Designing an antibody Fv against a bacterial carrier domain-containing protein

The starting design is an antibody Fv with these chains: VH: QVQLQESGPGLVKPSQTLSLTCSFSGFSLSTSGMGVGWIRQPSGKGLEWLAHITSKDKKRYNPSLKSRLTISKDTSKNQVSLKITSVTAADTAVYFCAHIRIPSPLFLYWGQGTLVTVSS VL: DIQMTQSTSSLSASVGDRVTITCRASQSVHLVLNWYQQKPGKAVKLLIYYARYLNSGVPSRFSGSGSGTDYTLTISSLQQEDFATYFCQQGVRLPLTFGQGTKLEIK

Its target, a bacterial carrier domain-containing protein, has this sequence: MISDKLKKSILKTLELEDWDIRDETTADQIPGWDSLNHVRVIMDVEKAYSVRLKGLEILKLKNIGELQRLVDSKHG

Co-folded model of the target and the binder:
């Protein structure tokens, strides 16, 4: 389940008013998620959650649900 | 774990078509964000990206060679092929295949490379 | 096309030295900047991606920094196994382009 916090962070970075984001949603399914914005989304999520993600963790991510679980694990 | 291996003819005559195959394991081209790319390096020179193909069959080519390049995949065999038509001596290089990740392209795992010489 | 320039083609240093390799882009690459290590007889290795993230298995003496058009790779304490050629690569726009390489030689 994607939290409102994560959804708002992604939408803000991509300059989208709304989009249906689910656990299985992949980056290529979200408008504006290109090469430039991929790095910006990652870094803006780090800022929003006050966490630092490790390189190994970032490259393993397959969908938004995995990103949600990753950031949740940093506050557990 | 992840392995990629290039195979090719070694020697190709000018004006012929160069055919290369990348065989890989440890990842699948059916997974979103996955791909295979080709990079070449002439002796003592830098790296030149040639083409890549992704899990969604999106093909991208270096514009400087675009009319001569064809990339294709066989997902069931875990293979990606590259053809370069009308080769000249300028195409002599070591050819690498590599696992590319998108949307912000990087080459995570590389093969050892295969030398292709274009000579009469 | 975005040209990637590594102004130093060859660099000599001693074990234990702090080494900095630079890469400049002809236009901003917005942190979509990767660093690779190439050793004779071995597969090319990804070291640093998106300017600052360390790839799995890469020693912590390697780090990356920079923004916009100017990026650096730093080796904090050079080891003998770090003899190699280092390439930067931008991924922000096609065609994907690499720097010319910097060959690091151990004294």
């Amino acid at each position: 389940m994607i939290s409102d916090k994560l959804k708002k962070s992604i939408l803000k970075t991509l300059e989208l008013e709304d989009w249906d984001i689910r656990d299985e949603t992949t980056a290529d399914q979200i408008p504006g998620w290109d090469s430039l914005n991929h790095v910006r989304v990652i870094m803006d999520v780090e800022k929003a959650y006050s966490v630092r993600l490790k390189g190994l963790e970032i490259l393993k991510l397959k969908n938004i649900g995995e990103l949600q679980r990753l950031v949740d694990s940093k506050h557990g | 774990q992840v392995q990629l291996q290039e195979s090719g003819p070694g020697l190709v005559k000018p004006s012929q078509t160069l055919s290369l195959t990348c065989s890989f394991s440890g990842f699948s081209l059916s997974t979103s964000g996955m791909g295979v790319g080709w990079i070449r390096q002439p002796s003592g020179k830098g790296l030149e990206w040639l083409a890549h193909i992704t899990s969604k069959d999106k093909k991208r080519y270096n514009p400087s060679l675009k009319s001569r390049l064809t990339i294709s995949k066989d997902t069931s065999k875990n293979q990606v092929s590259l053809k370069i038509t009308s080769v000249t001596a300028a195409d002599t290089a070591v050819y690498f295949c590599a696992h590319i990740r998108i949307p912000s392209p990087l080459f995570l795992y590389w093969g050892q490379g295969t030398l292709v010489t274009v000579s009469s | 096309d975005i040209q990637m320039t590594q102004s130093t083609s060859s660099l000599s240093a001693s074990v234990g030295d702090r080494v900095t390799i630079t890469c400049r882009a002809s236009q901003s690459v917005h942190l979509v900047l990767n660093w690779y290590q190439q050793k004779p007889g071995k597969a090319v290795k990804l070291l640093i991606y998106y300017a600052r993230y360390l790839n799995s298995g890469v020693p912590s003496r390697f780090s990356g920094s920079g923004s916009g058009t100017d990026y650096t790779l730093t080796i904090s304490s050079l080891q003998q196994e770090d003899f190699a050629t280092y390439f930067c690569q931008q991924g922000v726009r096609l065609p994907l382009t690499f720097g010319q390489g910097t060959k690091l030689e151990i004294k």

All structures and outcomes here are computed by a model, and none is measured. Residues are numbered sequentially along each chain.

The light chain lies against target helices, covering L36, H38, V39, M43, G55, I58 and L59 and hydrogen-bonding to S35, E46 and the G55 backbone. The heavy chain's CDR-H3 loop meets target S35, H38 and L59, while heavy-chain K56 forms a salt bridge with target D28. Each candidate is made from the running best, initially this design, and compared with it.

Heavy-chain P105, in CDR-H3, only grazes target S35. What does P105I do?

Prediction: A large loss. The model no longer places the antibody with confidence. Since proline makes so little contact, its value probably lies in restricting the loop's shape.

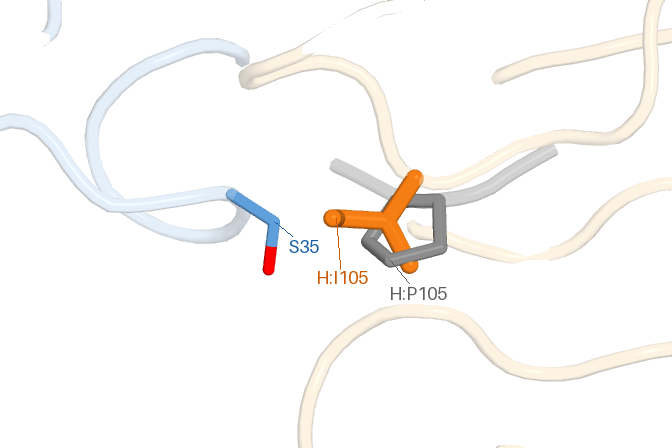
Heavy-chain P105I beside target S35, with the old side chain gray, the new one orange and the target blue. Only one of the repeated predictions is pictured each time, with dashes for its possible hydrogen bonds; the text follows the consensus of the predictions, so the two can differ.

Light-chain Y53, in CDR-L2, rests against target M43 and I58 and hydrogen-bonds to E46. How does Y53N fare?

Prediction: The loss is large, and no reliable binding arrangement emerges. Asparagine can hydrogen-bond, but is probably too short to reach target E46 or cover the nonpolar surface beside it.

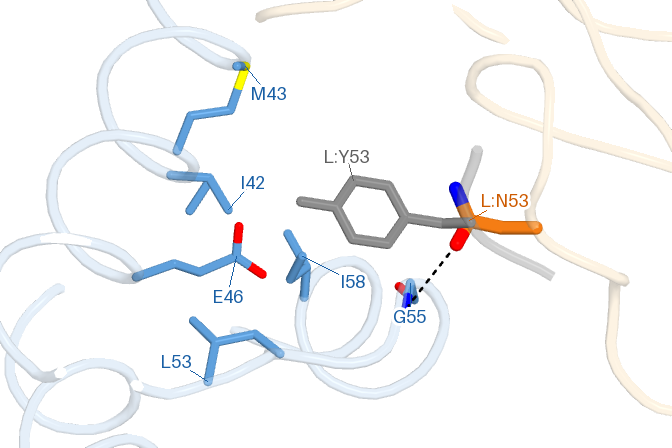
Light-chain Y53N with target I42, M43, E46, L53, G55 and I58.

Heavy-chain R101, in CDR-H3, hydrogen-bonds to the backbone of target L59. What follows from R101L?

Prediction: A loss, with the antibody's placement uncertain. Leucine's side chain cannot donate a hydrogen bond, which suggests that this polar link matters.

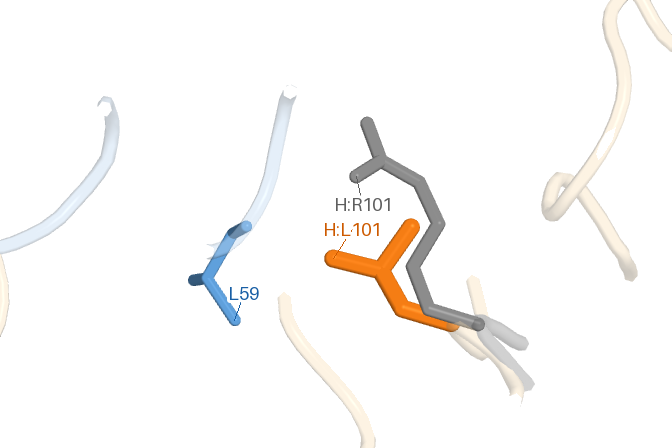
Heavy-chain R101L beside target L59.

Heavy-chain L108, also in CDR-H3, leans against target L59. What is the effect of L108T?

Prediction: This candidate brings a loss and cannot be positioned confidently. Threonine, smaller and more polar, is presumably a poorer partner for the target's leucine.

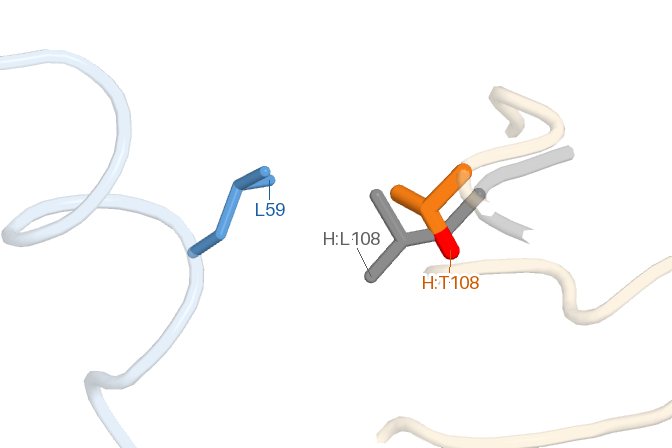
Heavy-chain L108T beside target L59.

Light-chain L54, in CDR-L2, makes only glancing contact with target G55 and L56. How does L54F compare?

Prediction: A gain, so L54F enters the running best. Phenylalanine touches the same residues just as lightly, and the contacts do not explain the improvement.

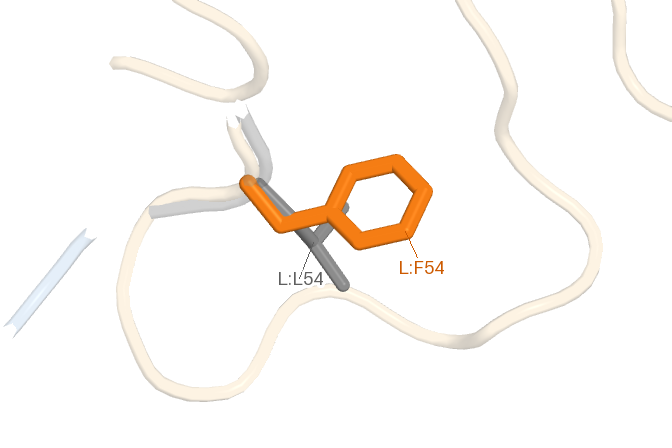
Light-chain L54F, with no target residue close enough to draw.

Light-chain V32, in CDR-L1, brushes target S35, L36 and V39. What happens with V32E?

Prediction: A large loss follows, leaving no dependable model of the complex. Glutamate probably brings a charge too near the target's leucine and valine, where it would shed water without compensation.

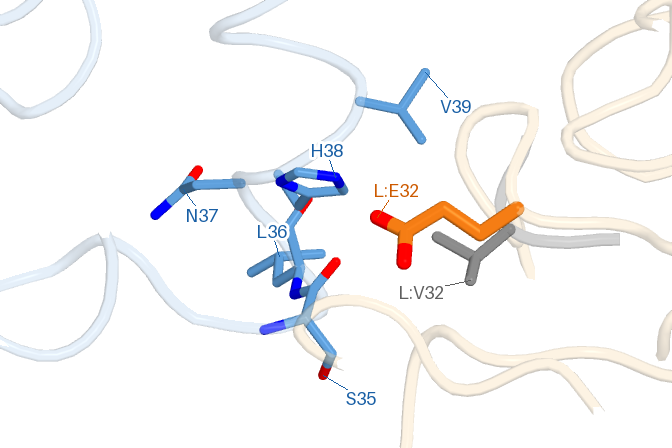
Light-chain V32E with target S35, L36, N37, H38 and V39.

Light-chain Y50, in CDR-L2, lies against target H38 and V39. What does Y50V change?

Prediction: The substitution causes a large loss. Valine keeps target V39 but misses H38. Light-chain R52 and Y53 leave target M43, and heavy-chain S104 loses its hydrogen bond to the target S35 backbone. New contacts, from light-chain Y53 to target G55 and light-chain V92 to target S35, do not compensate. The ring's reach seems to help seat the wider interface.

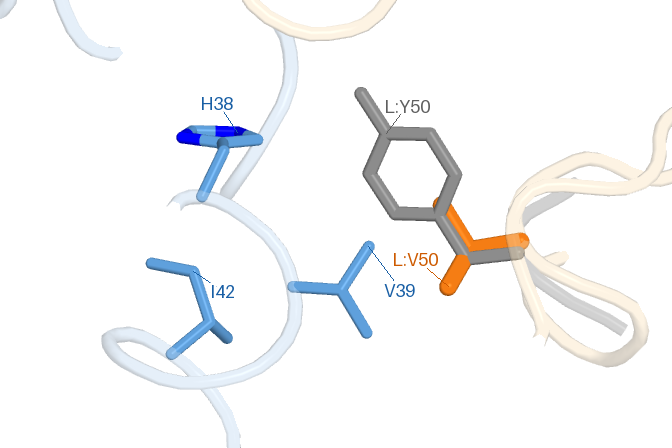
Light-chain Y50V with target H38, V39 and I42.

Heavy-chain I102, in CDR-H3, has no persistent contact with the target. What comes of I102L?

Prediction: A gain, and I102L is carried forward with light-chain L54F. Leucine makes no lasting contact either. Moving the side-chain branch away from the backbone may suit the loop, but the contacts offer no explanation.

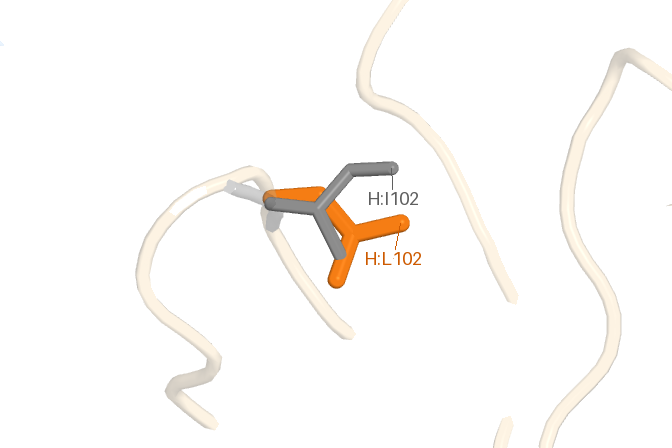
Heavy-chain I102L, with no target residue close enough to draw.

Light-chain Y49, in the framework, sits against target G55 and L59 and hydrogen-bonds to the G55 backbone. How does Y49F fare?

Prediction: The gain is large, and Y49F joins the running best. Phenylalanine gives up the hydrogen bond, keeps target G55 and L59, and adds I58. Without its hydroxyl, the ring probably settles more closely into this nonpolar patch.

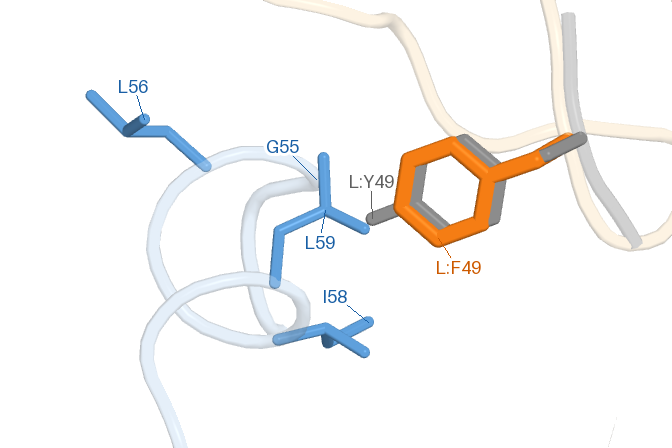
Light-chain Y49F with target G55, L56, I58 and L59.

Light-chain Y50 now touches target I42 as well as H38 and V39. What does Y50N do?

Prediction: A loss. Asparagine retains only target V39. Heavy-chain S104 again loses its bond to target S35, and light-chain V32 and R52 part from target V39 and M43, respectively. Heavy-chain P103 picks up target A27 and W33, and light-chain L31 reaches target V39. Like valine, asparagine appears too small to replace the ring.

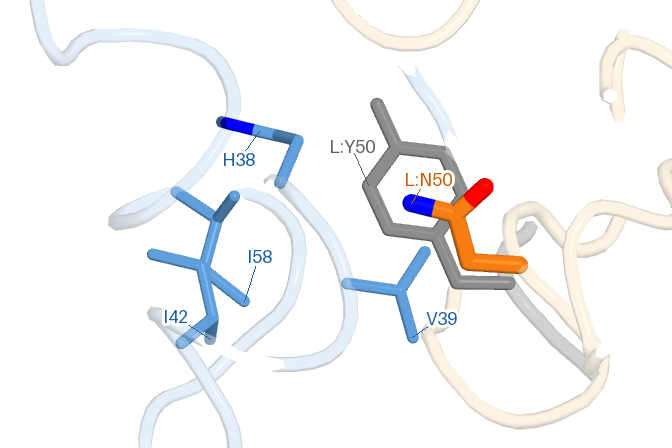
Light-chain Y50N with target H38, V39, I42 and I58.

Light-chain H30, in CDR-L1, rests on target L36. What is the result of H30I?

Prediction: It produces a large loss. Isoleucine still meets target L36, but light-chain V92 no longer does. A branched side chain may fit around that leucine less well than a flat ring, despite being more hydrophobic.

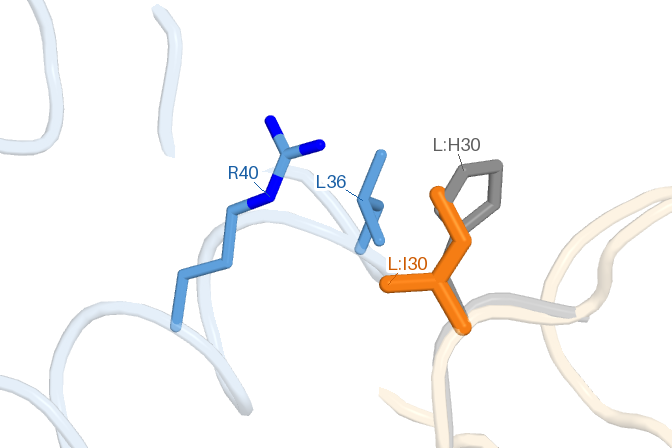
Light-chain H30I with target L36 and R40.

Light-chain Y53 now lies along target M43, E46 and I58, still hydrogen-bonding to E46. How does Y53M compare?

Prediction: A large loss. Methionine holds only target I58, which light-chain F49 ceases to contact. Together with the asparagine result, this suggests that the site favors tyrosine's combination of broad ring and polar tip.

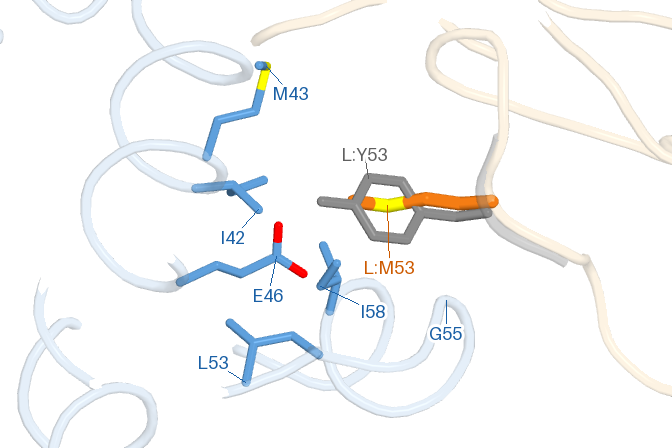
Light-chain Y53M with target I42, M43, E46, L53, G55 and I58.

Light-chain H30 remains against target L36. What happens with H30Y?

Prediction: Essentially no change, so histidine stays. Tyrosine keeps the contact with target L36, and light-chain R52 comes against target R52. Tolerance of tyrosine but not isoleucine fits a preference for a flat ring.

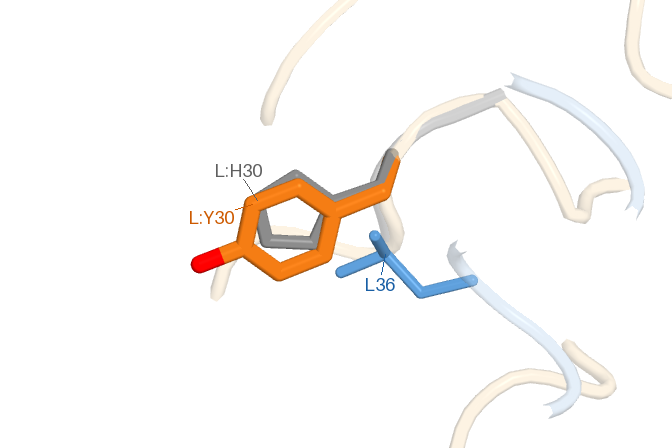
Light-chain H30Y beside target L36.

Light-chain R52, in CDR-L2, contacts target M43 and forms a salt bridge with E46, while lying near the positive charge of target R52. What follows from R52K?

Prediction: The candidate comes out about level, and arginine is retained. Lysine only skims target M43 and E46. Arginine's contacts may add little, or their loss may be offset by reduced repulsion.

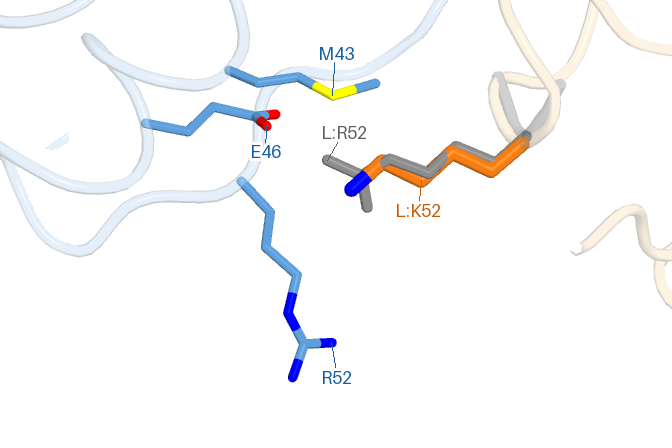
Light-chain R52K with target M43, E46 and R52.

Heavy-chain P105 still makes only faint contact with target S35. What is the effect of P105W?

Prediction: The loss is large. Tryptophan presses against target S35, but heavy-chain S104 loses its hydrogen bond there and its packing with target S35 and H38. Heavy-chain P103 gains target A27 and light-chain V32 gains target L36, without making up the difference. As with isoleucine, replacing proline probably disturbs the loop.

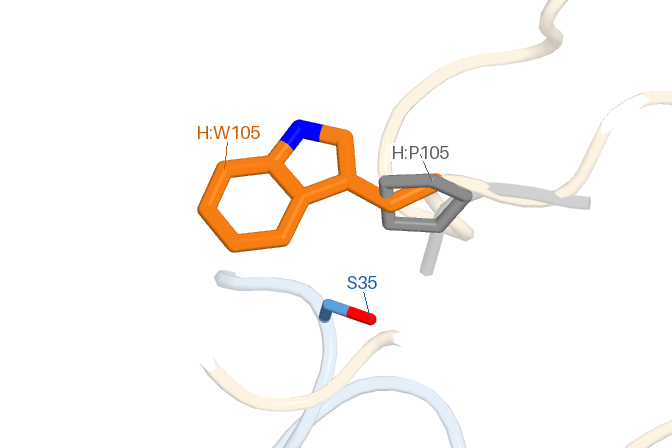
Heavy-chain P105W beside target S35.

Light-chain V92, in CDR-L3, sits against target L36. How does V92Q fare?

Prediction: A loss results. Glutamine still reaches target L36, but light-chain V32 slips off target V39. A longer, polar side chain may fit this nonpolar cluster less neatly.

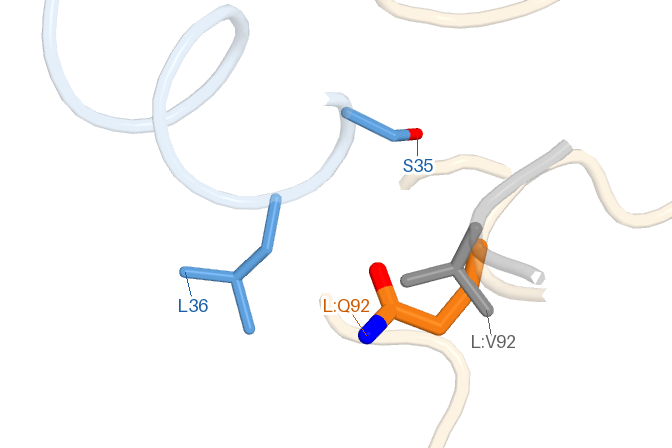
Light-chain V92Q with target S35 and L36.

Heavy-chain P103, in CDR-H3, leans on target H38. What does P103L do?

Prediction: This substitution gives a loss. Leucine keeps target H38 and adds D34, the heavy-chain S104 backbone bonds to target S35, and light-chain L31 meets target V39. However, light-chain V32, F49 and G91 lose their respective contacts with target V39, I58 and S35. The local additions seem to come at the expense of the light chain's fit.

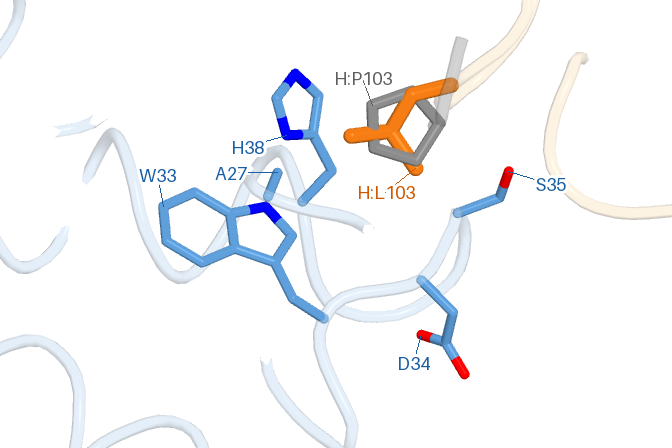
Heavy-chain P103L with target A27, W33, D34, S35 and H38.

The overall best design combines light-chain L54F and Y49F with heavy-chain I102L. It shows a large predicted gain over the start, with a confidently modelled interface.

Its sequence is: VH: QVQLQESGPGLVKPSQTLSLTCSFSGFSLSTSGMGVGWIRQPSGKGLEWLAHITSKDKKRYNPSLKSRLTISKDTSKNQVSLKITSVTAADTAVYFCAHIRLPSPLFLYWGQGTLVTVSS VL: DIQMTQSTSSLSASVGDRVTITCRASQSVHLVLNWYQQKPGKAVKLLIFYARYFNSGVPSRFSGSGSGTDYTLTISSLQQEDFATYFCQQGVRLPLTFGQGTKLEIK

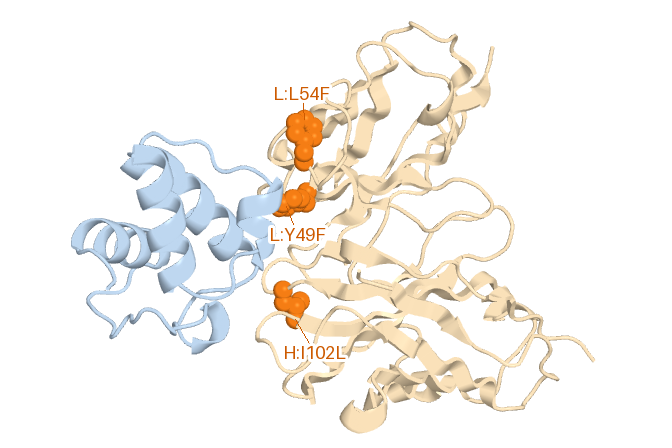
The final complex, with the target pale blue, the binder pale orange and the side chains that differ from the start as orange spheres.

Against this target, the predictions favor an interface built around light-chain rings: phenylalanine at 49 for target G55, I58 and L59, tyrosine at 50 for target H38, V39 and I42, and tyrosine at 53 for target M43, E46 and I58. Near target L36 and V39, they favor histidine or tyrosine at light-chain 30 and compact, nonpolar valines at light-chain 32 and 92. Light-chain 52 accepts either arginine or lysine.

In the heavy chain, they favor prolines at 103 and 105, flanking S104 where it meets target S35 and H38. Target L59 is best served by hydrogen-bonding arginine at heavy-chain 101 and nonpolar leucine at 108. Light-chain F54 and heavy-chain L102 help for reasons the contacts do not reveal, and the salt bridge from heavy-chain K56 persists but is untested.

The predictions argue against shrinking light-chain Y50 or Y53, replacing those loop prolines, or bringing charged or polar groups onto the nonpolar patches. Even a hydrogen bond can be worth less than a closer nonpolar fit, and an added contact may not pay if it unsettles others.